The binder covers a mostly helical surface of a GSKIP domain-containing protein from butterflies (Papilionoidea). One target helix presents a long strip of leucine, methionine and phenylalanine side chains, bordered by charged residues, and beside it lie a short loop and the start of another helix.

Target sequence: MSEQVLDQNTWPKEAEAAINDIKKHVKTACISTALKNTNQCVYLNLTTLEDLNYCIEMSAAGFRVVGRKYDDTNLATIENMNYETPYALLNSISQKYRESFGGELMNKLLDLAKKTDG

Starting binder: VSEQEEELIEFLRPFSKKELIDNVRQVHRRNGVSEEEVERQVREVREAIRTGRFSVRLVLRIMLRALQ

Folding the sequences together gives this model.
Amino acid sequence: MSEQVLDQNTWPKEAEAAINDIKKHVKTACISTALKNTNQCVYLNLTTLEDLNYCIEMSAAGFRVVGRKYDDTNLATIENMNYETPYALLNSISQKYRESFGGELMNKLLDLAKKTDG
Amino acid sequence: VSEQEEELIEFLRPFSKKELIDNVRQVHRRNGVSEEEVERQVREVREAIRTGRFSVRLVLRIMLRALQ
């Protein structure tokens, strides 16, 4: 029997990649240890640069706010906005993310422009 | 091919077209570009989408104009 549903072992790796992409633009981003991963999703706990806390569900449908506290899924039955990327979610909920990401993008552009200056 | 250019293209690749347009706006605004000129840059991206000429490399080139 070799049929395997996408499982609780692959979601943590996907979640770690997403965390690495955004971690410099938030105060805290980590996989929840109190909420169990499933074959369907993994949960992230996030503190924005504004010091606002969120619990995020990551699944095939995308990224969804499921709580306004760590390890909280109280919004899971009423929240239905899924973002395709963690960037889109953060753009929606954190102005300081937008400012921080914009600074990183500018630094990368400046570095590229210096290398092409001839 | 510039290795740093390709890295930045890959950095931008996950974003939607809407997100890339927003980033074009913000890059130009951060550099003090007038709103009229910002909208001209955004219009160029939208035209590329409409005519099938869109690419992340084009977006990067348009962003770099803000540094001139």
């Amino acid at each position: 029997m070799s049929e395997q549903v996408l499982d609780q072992n692959t979601w943590p790796k996907e979640a770690e990649a997403a965390i690495n992409d955004i971690k410099k633009h938030v105060k805290t981003a980590c996989i929840s240890t109190a909420l169990k991963n499933t074959n369907q999703c993994v949960y992230l706990n996030l503190t924005t640069l504004e010091d606002l806390n969120y619990c995020i569900e990551m699944s095939a449908a995308g990224f969804r706010v499921v709580g306004r506290k760590y390890d909280d899924t109280n919004l899971a039955t009423i929240e239905n906005m899924n973002y395709e990327t963690p960037y889109a979610l953060l753009n929606s909920i954190s102005q300081k993310y937008r400012e921080s990401f914009g600074g990183e993008l500018m630094n990368k552009l400046l570095d590229l422009a210096k290398k092409t200056d001839g | 091919v510039s290795e740093q250019e390709e890295e930045l293209i890959e950095f931008l690749r996950p974003f939607s077209k809407k997100e890339l347009i927003d980033n074009v706006r913000q890059v130009h605004r951060r550099n003090g570009v007038s709103e009229e000129e910002v909208e001209r840059q955004v219009r160029e991206v939208r035209e590329a989408i409409r005519t099938g000429r869109f690419s992340v490399r084009l977006v990067l080139r348009i962003m770099l104009r803000a540094l001139q």

All structures and binding effects described here are computed, and none has been measured. Each step applies one or more substitutions to the incumbent, the best design so far, and is judged against it. The binder has 68 residues, so any higher residue number belongs to the target.

## Step 1: V1S+E19D

Once V1S+E19D is made, the predicted interaction with the target is strengthened. In the binder's second helix, E19 rests against target A88, whereas the shorter D19 hydrogen-bonds to T85. Its carboxylate may be better placed for that loop residue. At the binder's N-terminus, S1 grazes L112, K115 and T116, where valine had no steady contact, and binder P14 now meets Y87. The two substitutions share the credit, and both enter the incumbent.

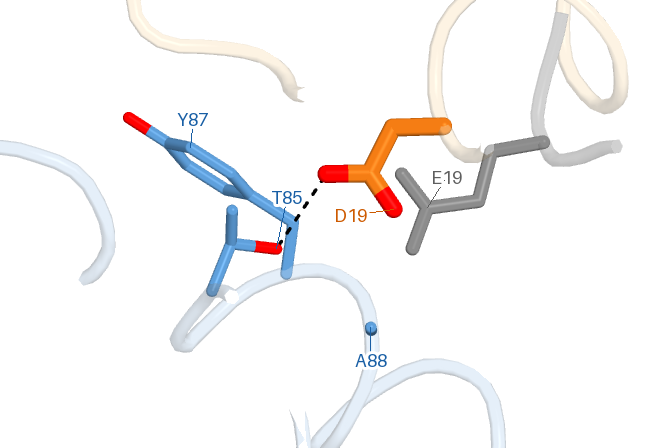
E19D beside target T85, Y87 and A88, with the old side chain in gray, the new one in orange and target residues in blue. Each close-up shows one of several predicted models, with close polar atoms joined by dashes; a bond that most other predictions lack is treated as absent in the text.

## Step 2: R30Q

The R30Q change seems to help predicted binding. Arginine, also in the second helix, lies against target G102 and M106, while glutamine keeps only M106. Binder Q26 gains a hydrogen bond to the backbone of R98, although P14 loses Y87. The smaller, neutral side chain may let this helix settle more comfortably against the target. Q30 is carried forward.

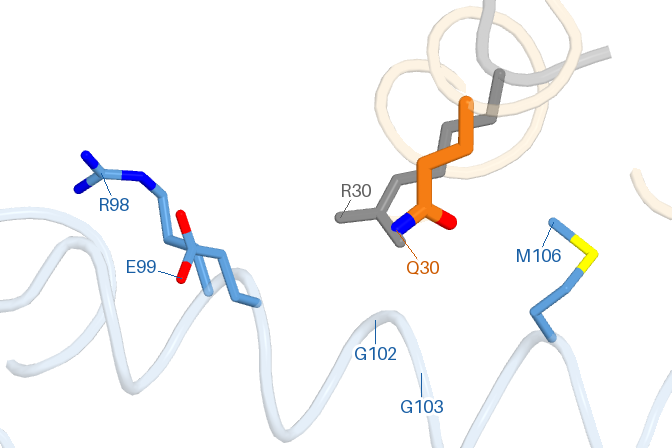
R30Q with target R98, E99, G102, G103 and M106.

## Step 3: D22S+L64M+L67E

Following D22S+L64M+L67E, predicted binding is sharply reduced. Binder position 22 has no steady contact before or after. In the fourth helix, M64 keeps the leucine's contacts with L109 and L112 and adds A113. E67 also reaches A113 and retains L110, but gives up L109, and the Q26 hydrogen bond disappears. A carboxylate among leucines is a plausible cause, though the three substitutions cannot be separated. The incumbent stays.

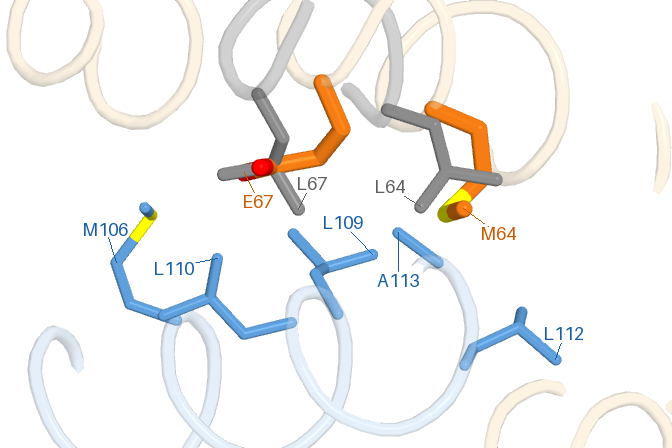
L67E and L64M with target M106, L109, L110, L112 and A113.

## Step 4: E5D+L12K+S16N

Once E5D+L12K+S16N is made, the modelled interaction is severely undermined. The variant cannot be placed reliably on the target, so only the old contacts offer clues. Binder E5 leans on L112, L12 brushes L105, and S16 lightly touches E84 and T85. Lysine at 12 would put a charge near the hydrophobic strip and might also disturb the binder's own packing. None of the three is kept.

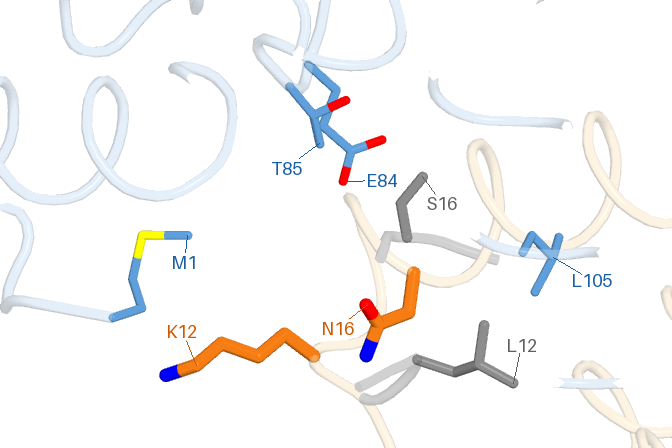
S16N and L12K, with the variant laid onto the earlier design's pose, near target M1, E84, T85 and L105.

## Step 5: Q4W+K18R+N31L

The Q4W+K18R+N31L change is predicted to help. In the binder's first helix, Q4 only skims D111 and L112, but tryptophan lies against K115, whose long aliphatic stem suits an aromatic ring. In the second helix, L31 turns the asparagine's faint touch on M106 into real packing, and R18 just reaches E84, where lysine had no steady partner. Extra nonpolar contact probably contributes, and all three join the incumbent.

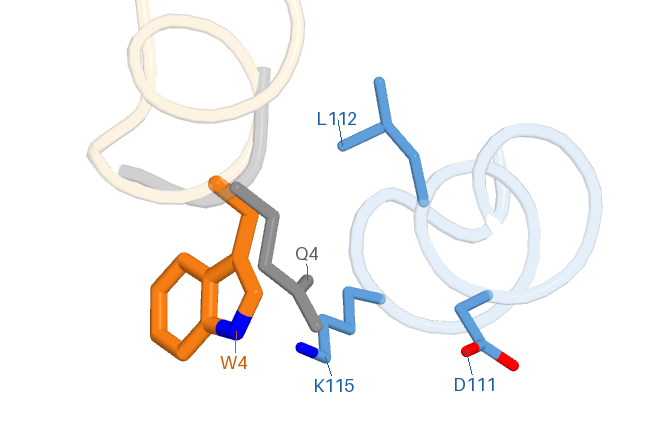
Q4W with target D111, L112 and K115.

## Step 6: S2T+P14I+V27F

Following S2T+P14I+V27F, expected binding falls steeply, and no dependable pose emerges. In the incumbent, binder S2 grazes L112, the loop residue P14 is again against Y87, and V27 sits on L105 and L109. Phenylalanine may be too large for that central spot, and losing proline may loosen the loop. Either could explain the result, and the variant is dropped.

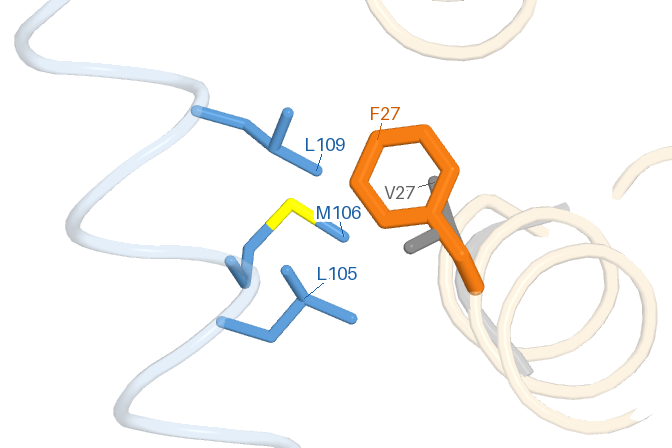
V27F, with the variant laid onto the earlier design's pose, near target L105, M106 and L109.

## Step 7: L60F

Once L60F is made, the predicted interaction is greatly weakened. The new ring in the binder's fourth helix meets L112, just as leucine does. Elsewhere, binder L64 loses L109 and Q26 loses its hydrogen bond to R98, while D22 gains one to N91. This suggests that the extra bulk shifts the binder on the target, so a hydrophobic replacement can still be a poor fit. L60 stays.

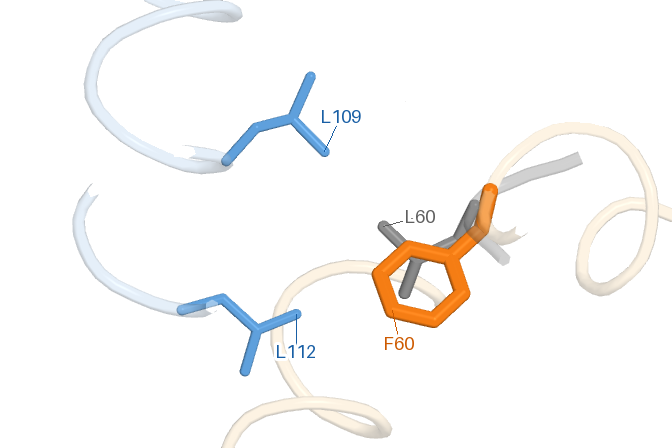
L60F with target L109 and L112.

## Step 8: Q68H

The Q68H change seems to do next to nothing for predicted binding. Neither glutamine nor histidine at the binder's C-terminus holds a steady contact with the target, which probably explains the indifference. Binder M63 loses its contact with L105, at no evident cost. The incumbent keeps Q68.

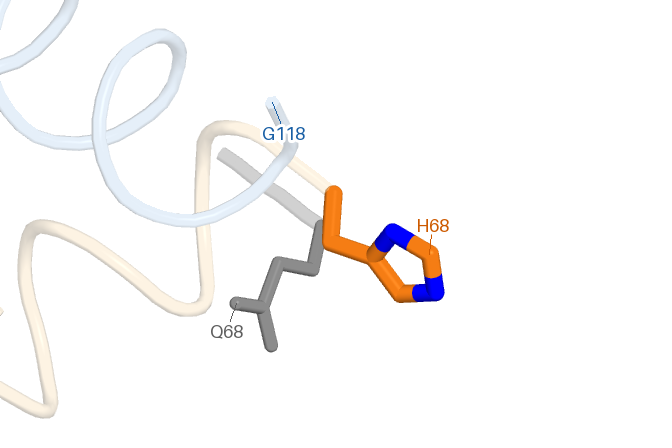
Q68H with target G118.

## Step 9: L31F+L64I

Following L31F+L64I, modelled binding is much reduced. Binder F31 still meets M106, so the ring finds no additional partner. I64 keeps L112 but loses L109, and binder D19 slips off Y87. Isoleucine branches closer to the backbone than leucine and may not span both target leucines, though F31 could share the blame. Neither is retained.

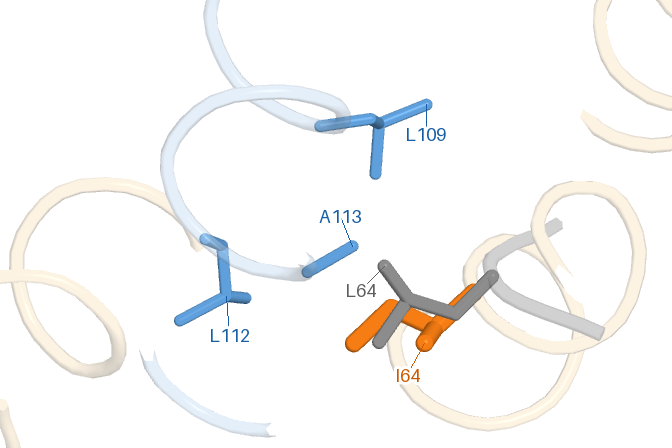
L64I with target L109, L112 and A113.

## Step 10: F15N+D22E+L67F

Once F15N+D22E+L67F is made, the computed interaction is badly undermined. In the binder's loop, F15 bridges Y87 and F101, while asparagine reaches only F101. E22 loses the aspartate's light touch on N91, and F67 adds A113 to L109 and L110. Binder F11 and L12 gain L105, but D19 leaves T85 and Y87 to hydrogen-bond with N91. The new contacts apparently do not make up for the weaker hold around Y87, and the incumbent stands.

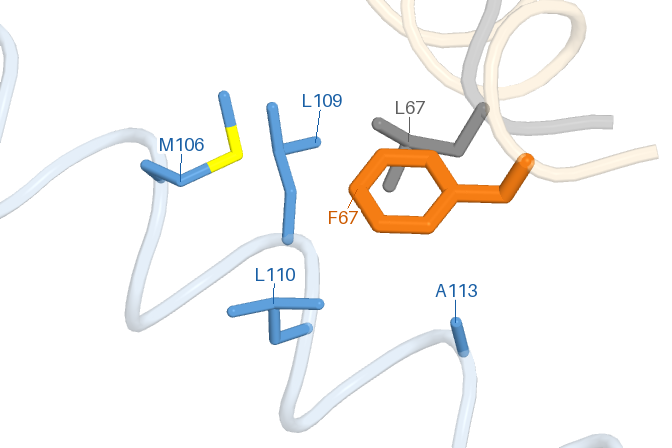
L67F with target M106, L109, L110 and A113.

## Step 11: F11Q+S16K+Q30H

The F11Q+S16K+Q30H change is predicted to hurt badly, leaving no trustworthy pose. In the incumbent's first helix, F11 lies against F101, E104 and K108, while S16 rests on E84 and Q30 on M106. Lysine might look attractive beside E84, but glutamine at 11 removes a broad nonpolar surface. That loss is a likely contributor, though it is not isolated here. All three are discarded.

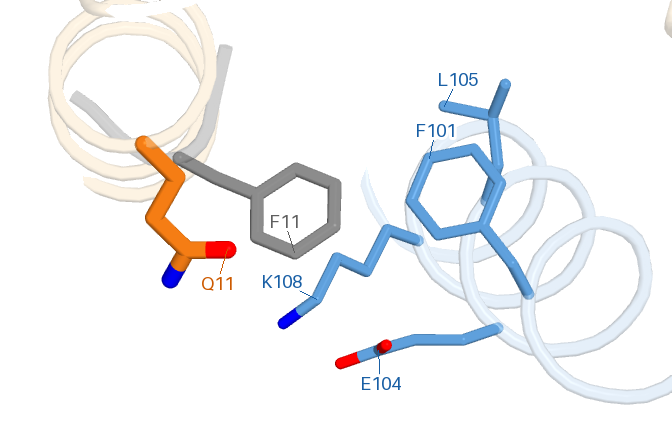
F11Q, with the variant laid onto the earlier design's pose, near target F101, E104, L105 and K108.

## Step 12: F11M

Following F11M, predicted binding is reduced. Methionine keeps all of the phenylalanine's partners and adds L105, and binder E7 forms a salt bridge with K108. The contacts therefore do not explain the decline. Perhaps a flat, rigid ring fits against F101 and the stems of E104 and K108 better than a flexible chain does. F11 remains.

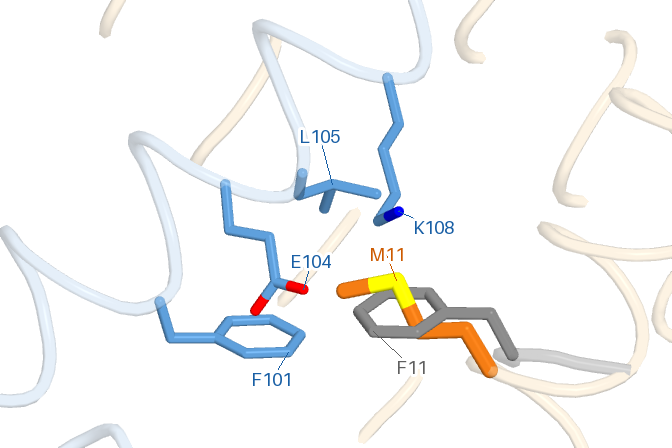
F11M with target F101, E104, L105 and K108.

## Step 13: D19E+L31N

Once D19E+L31N is made, restoring two starting residues, the predicted interaction is far weaker. Binder E19 still hydrogen-bonds to T85, but trades Y87 for A88, including a hydrogen bond to its backbone. N31 barely reaches M106, although binder V27 picks up that contact. A bond to T85 is evidently not enough, and the shorter reach of D19, the nonpolar surface of L31, or both may matter. The incumbent keeps both.

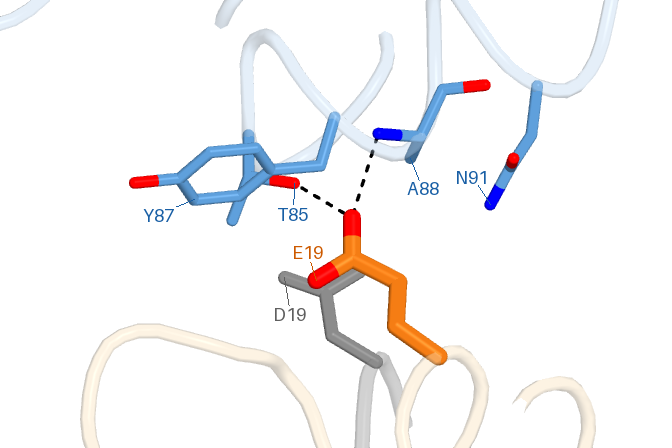
D19E with target T85, Y87, A88 and N91.

## Step 14: F11Q+F15W

The F11Q+F15W change seems to hurt predicted binding severely, and the binder's position becomes uncertain. Both original phenylalanines touch target F101, with F11 also covering E104 and K108, and F15 covering Y87. Making one polar and the other larger may spoil this aromatic cluster. Both variants containing F11Q fare very poorly, but each carries other substitutions. This pair is set aside.

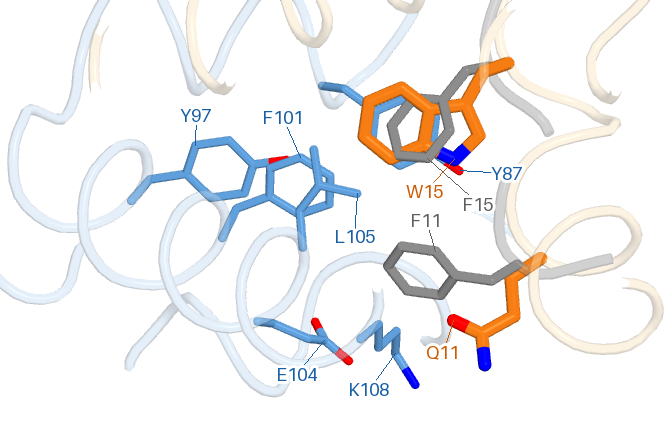
F11Q and F15W, with the variant laid onto the earlier design's pose, near target Y87, Y97, F101, E104, L105 and K108.

## Step 15: W4Y+D19V

Following W4Y+D19V, expected binding is greatly reduced. Binder Y4 still lies against K115, with a smaller ring. V19 stays against T85 and Y87, but its side chain cannot hydrogen-bond to T85. Q26 also loses its bond to R98, while V27 gains M106. The missing polar links may account for the drop, though tyrosine could contribute. W4 and D19 stay.

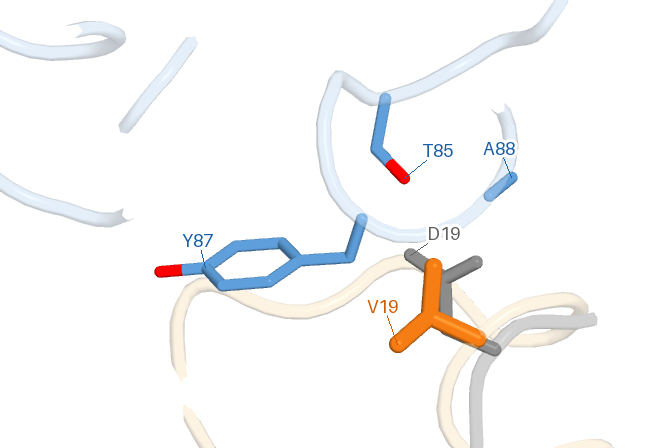
D19V with target T85, Y87 and A88.

## Step 16: M63R

Once M63R is made, the modelled interaction is severely undermined, and no convincing pose remains. M63, in the binder's fourth helix, rests on L105 and L109 at the middle of the hydrophobic strip. Arginine would bring a bulky charged group to a surface that offers it little compensation for shedding water. This substitution comes alone, so the loss can be assigned to it. M63 is retained.

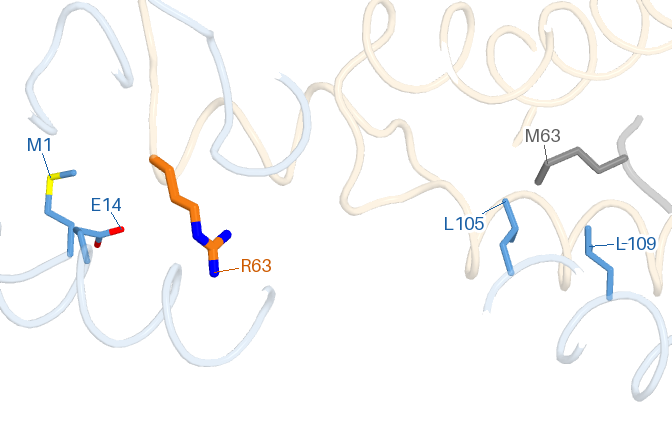
M63R, with the variant laid onto the earlier design's pose, near target M1, E14, L105 and L109.

## What the target wants

The best design is the incumbent from step 5, carrying V1S+Q4W+K18R+E19D+R30Q+N31L. It is predicted to bind far better than the starting design, and its interface is modelled with confidence.

Final binder: SSEWEEELIEFLRPFSKRDLIDNVRQVHRQLGVSEEEVERQVREVREAIRTGRFSVRLVLRIMLRALQ

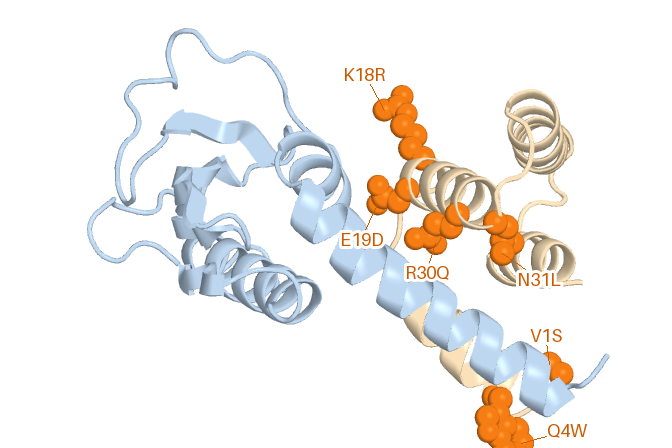
The whole final complex, with the target in pale blue, the binder in pale orange and side chains that differ from the start as orange spheres.

The predictions favor covering target L105, L109, L110 and L112 with medium-sized nonpolar side chains, supplied by binder L8, V27, L60, M63, L64 and L67. They also favor phenylalanines at binder positions 11 and 15 against F101, with F15 and P14 meeting Y87. At 11, even methionine falls short.

Around this core, the favored design places binder W4 on K115, L31 and a neutral Q30 on M106, and hydrogen bonds from D19 to T85 and from Q26 to the R98 backbone. Of these residues, only Q30 is introduced on its own, so the evidence for the others is less direct.

The predictions argue against charge on the hydrophobic strip, most clearly at binder position 63, and against extra bulk at 60. Variants that enlarge 27, reshape 64 or make either phenylalanine polar also do poorly, though always alongside other substitutions. Added contacts alone are an unreliable guide on this surface, where the models appear to prefer side chains of closely matched size and shape.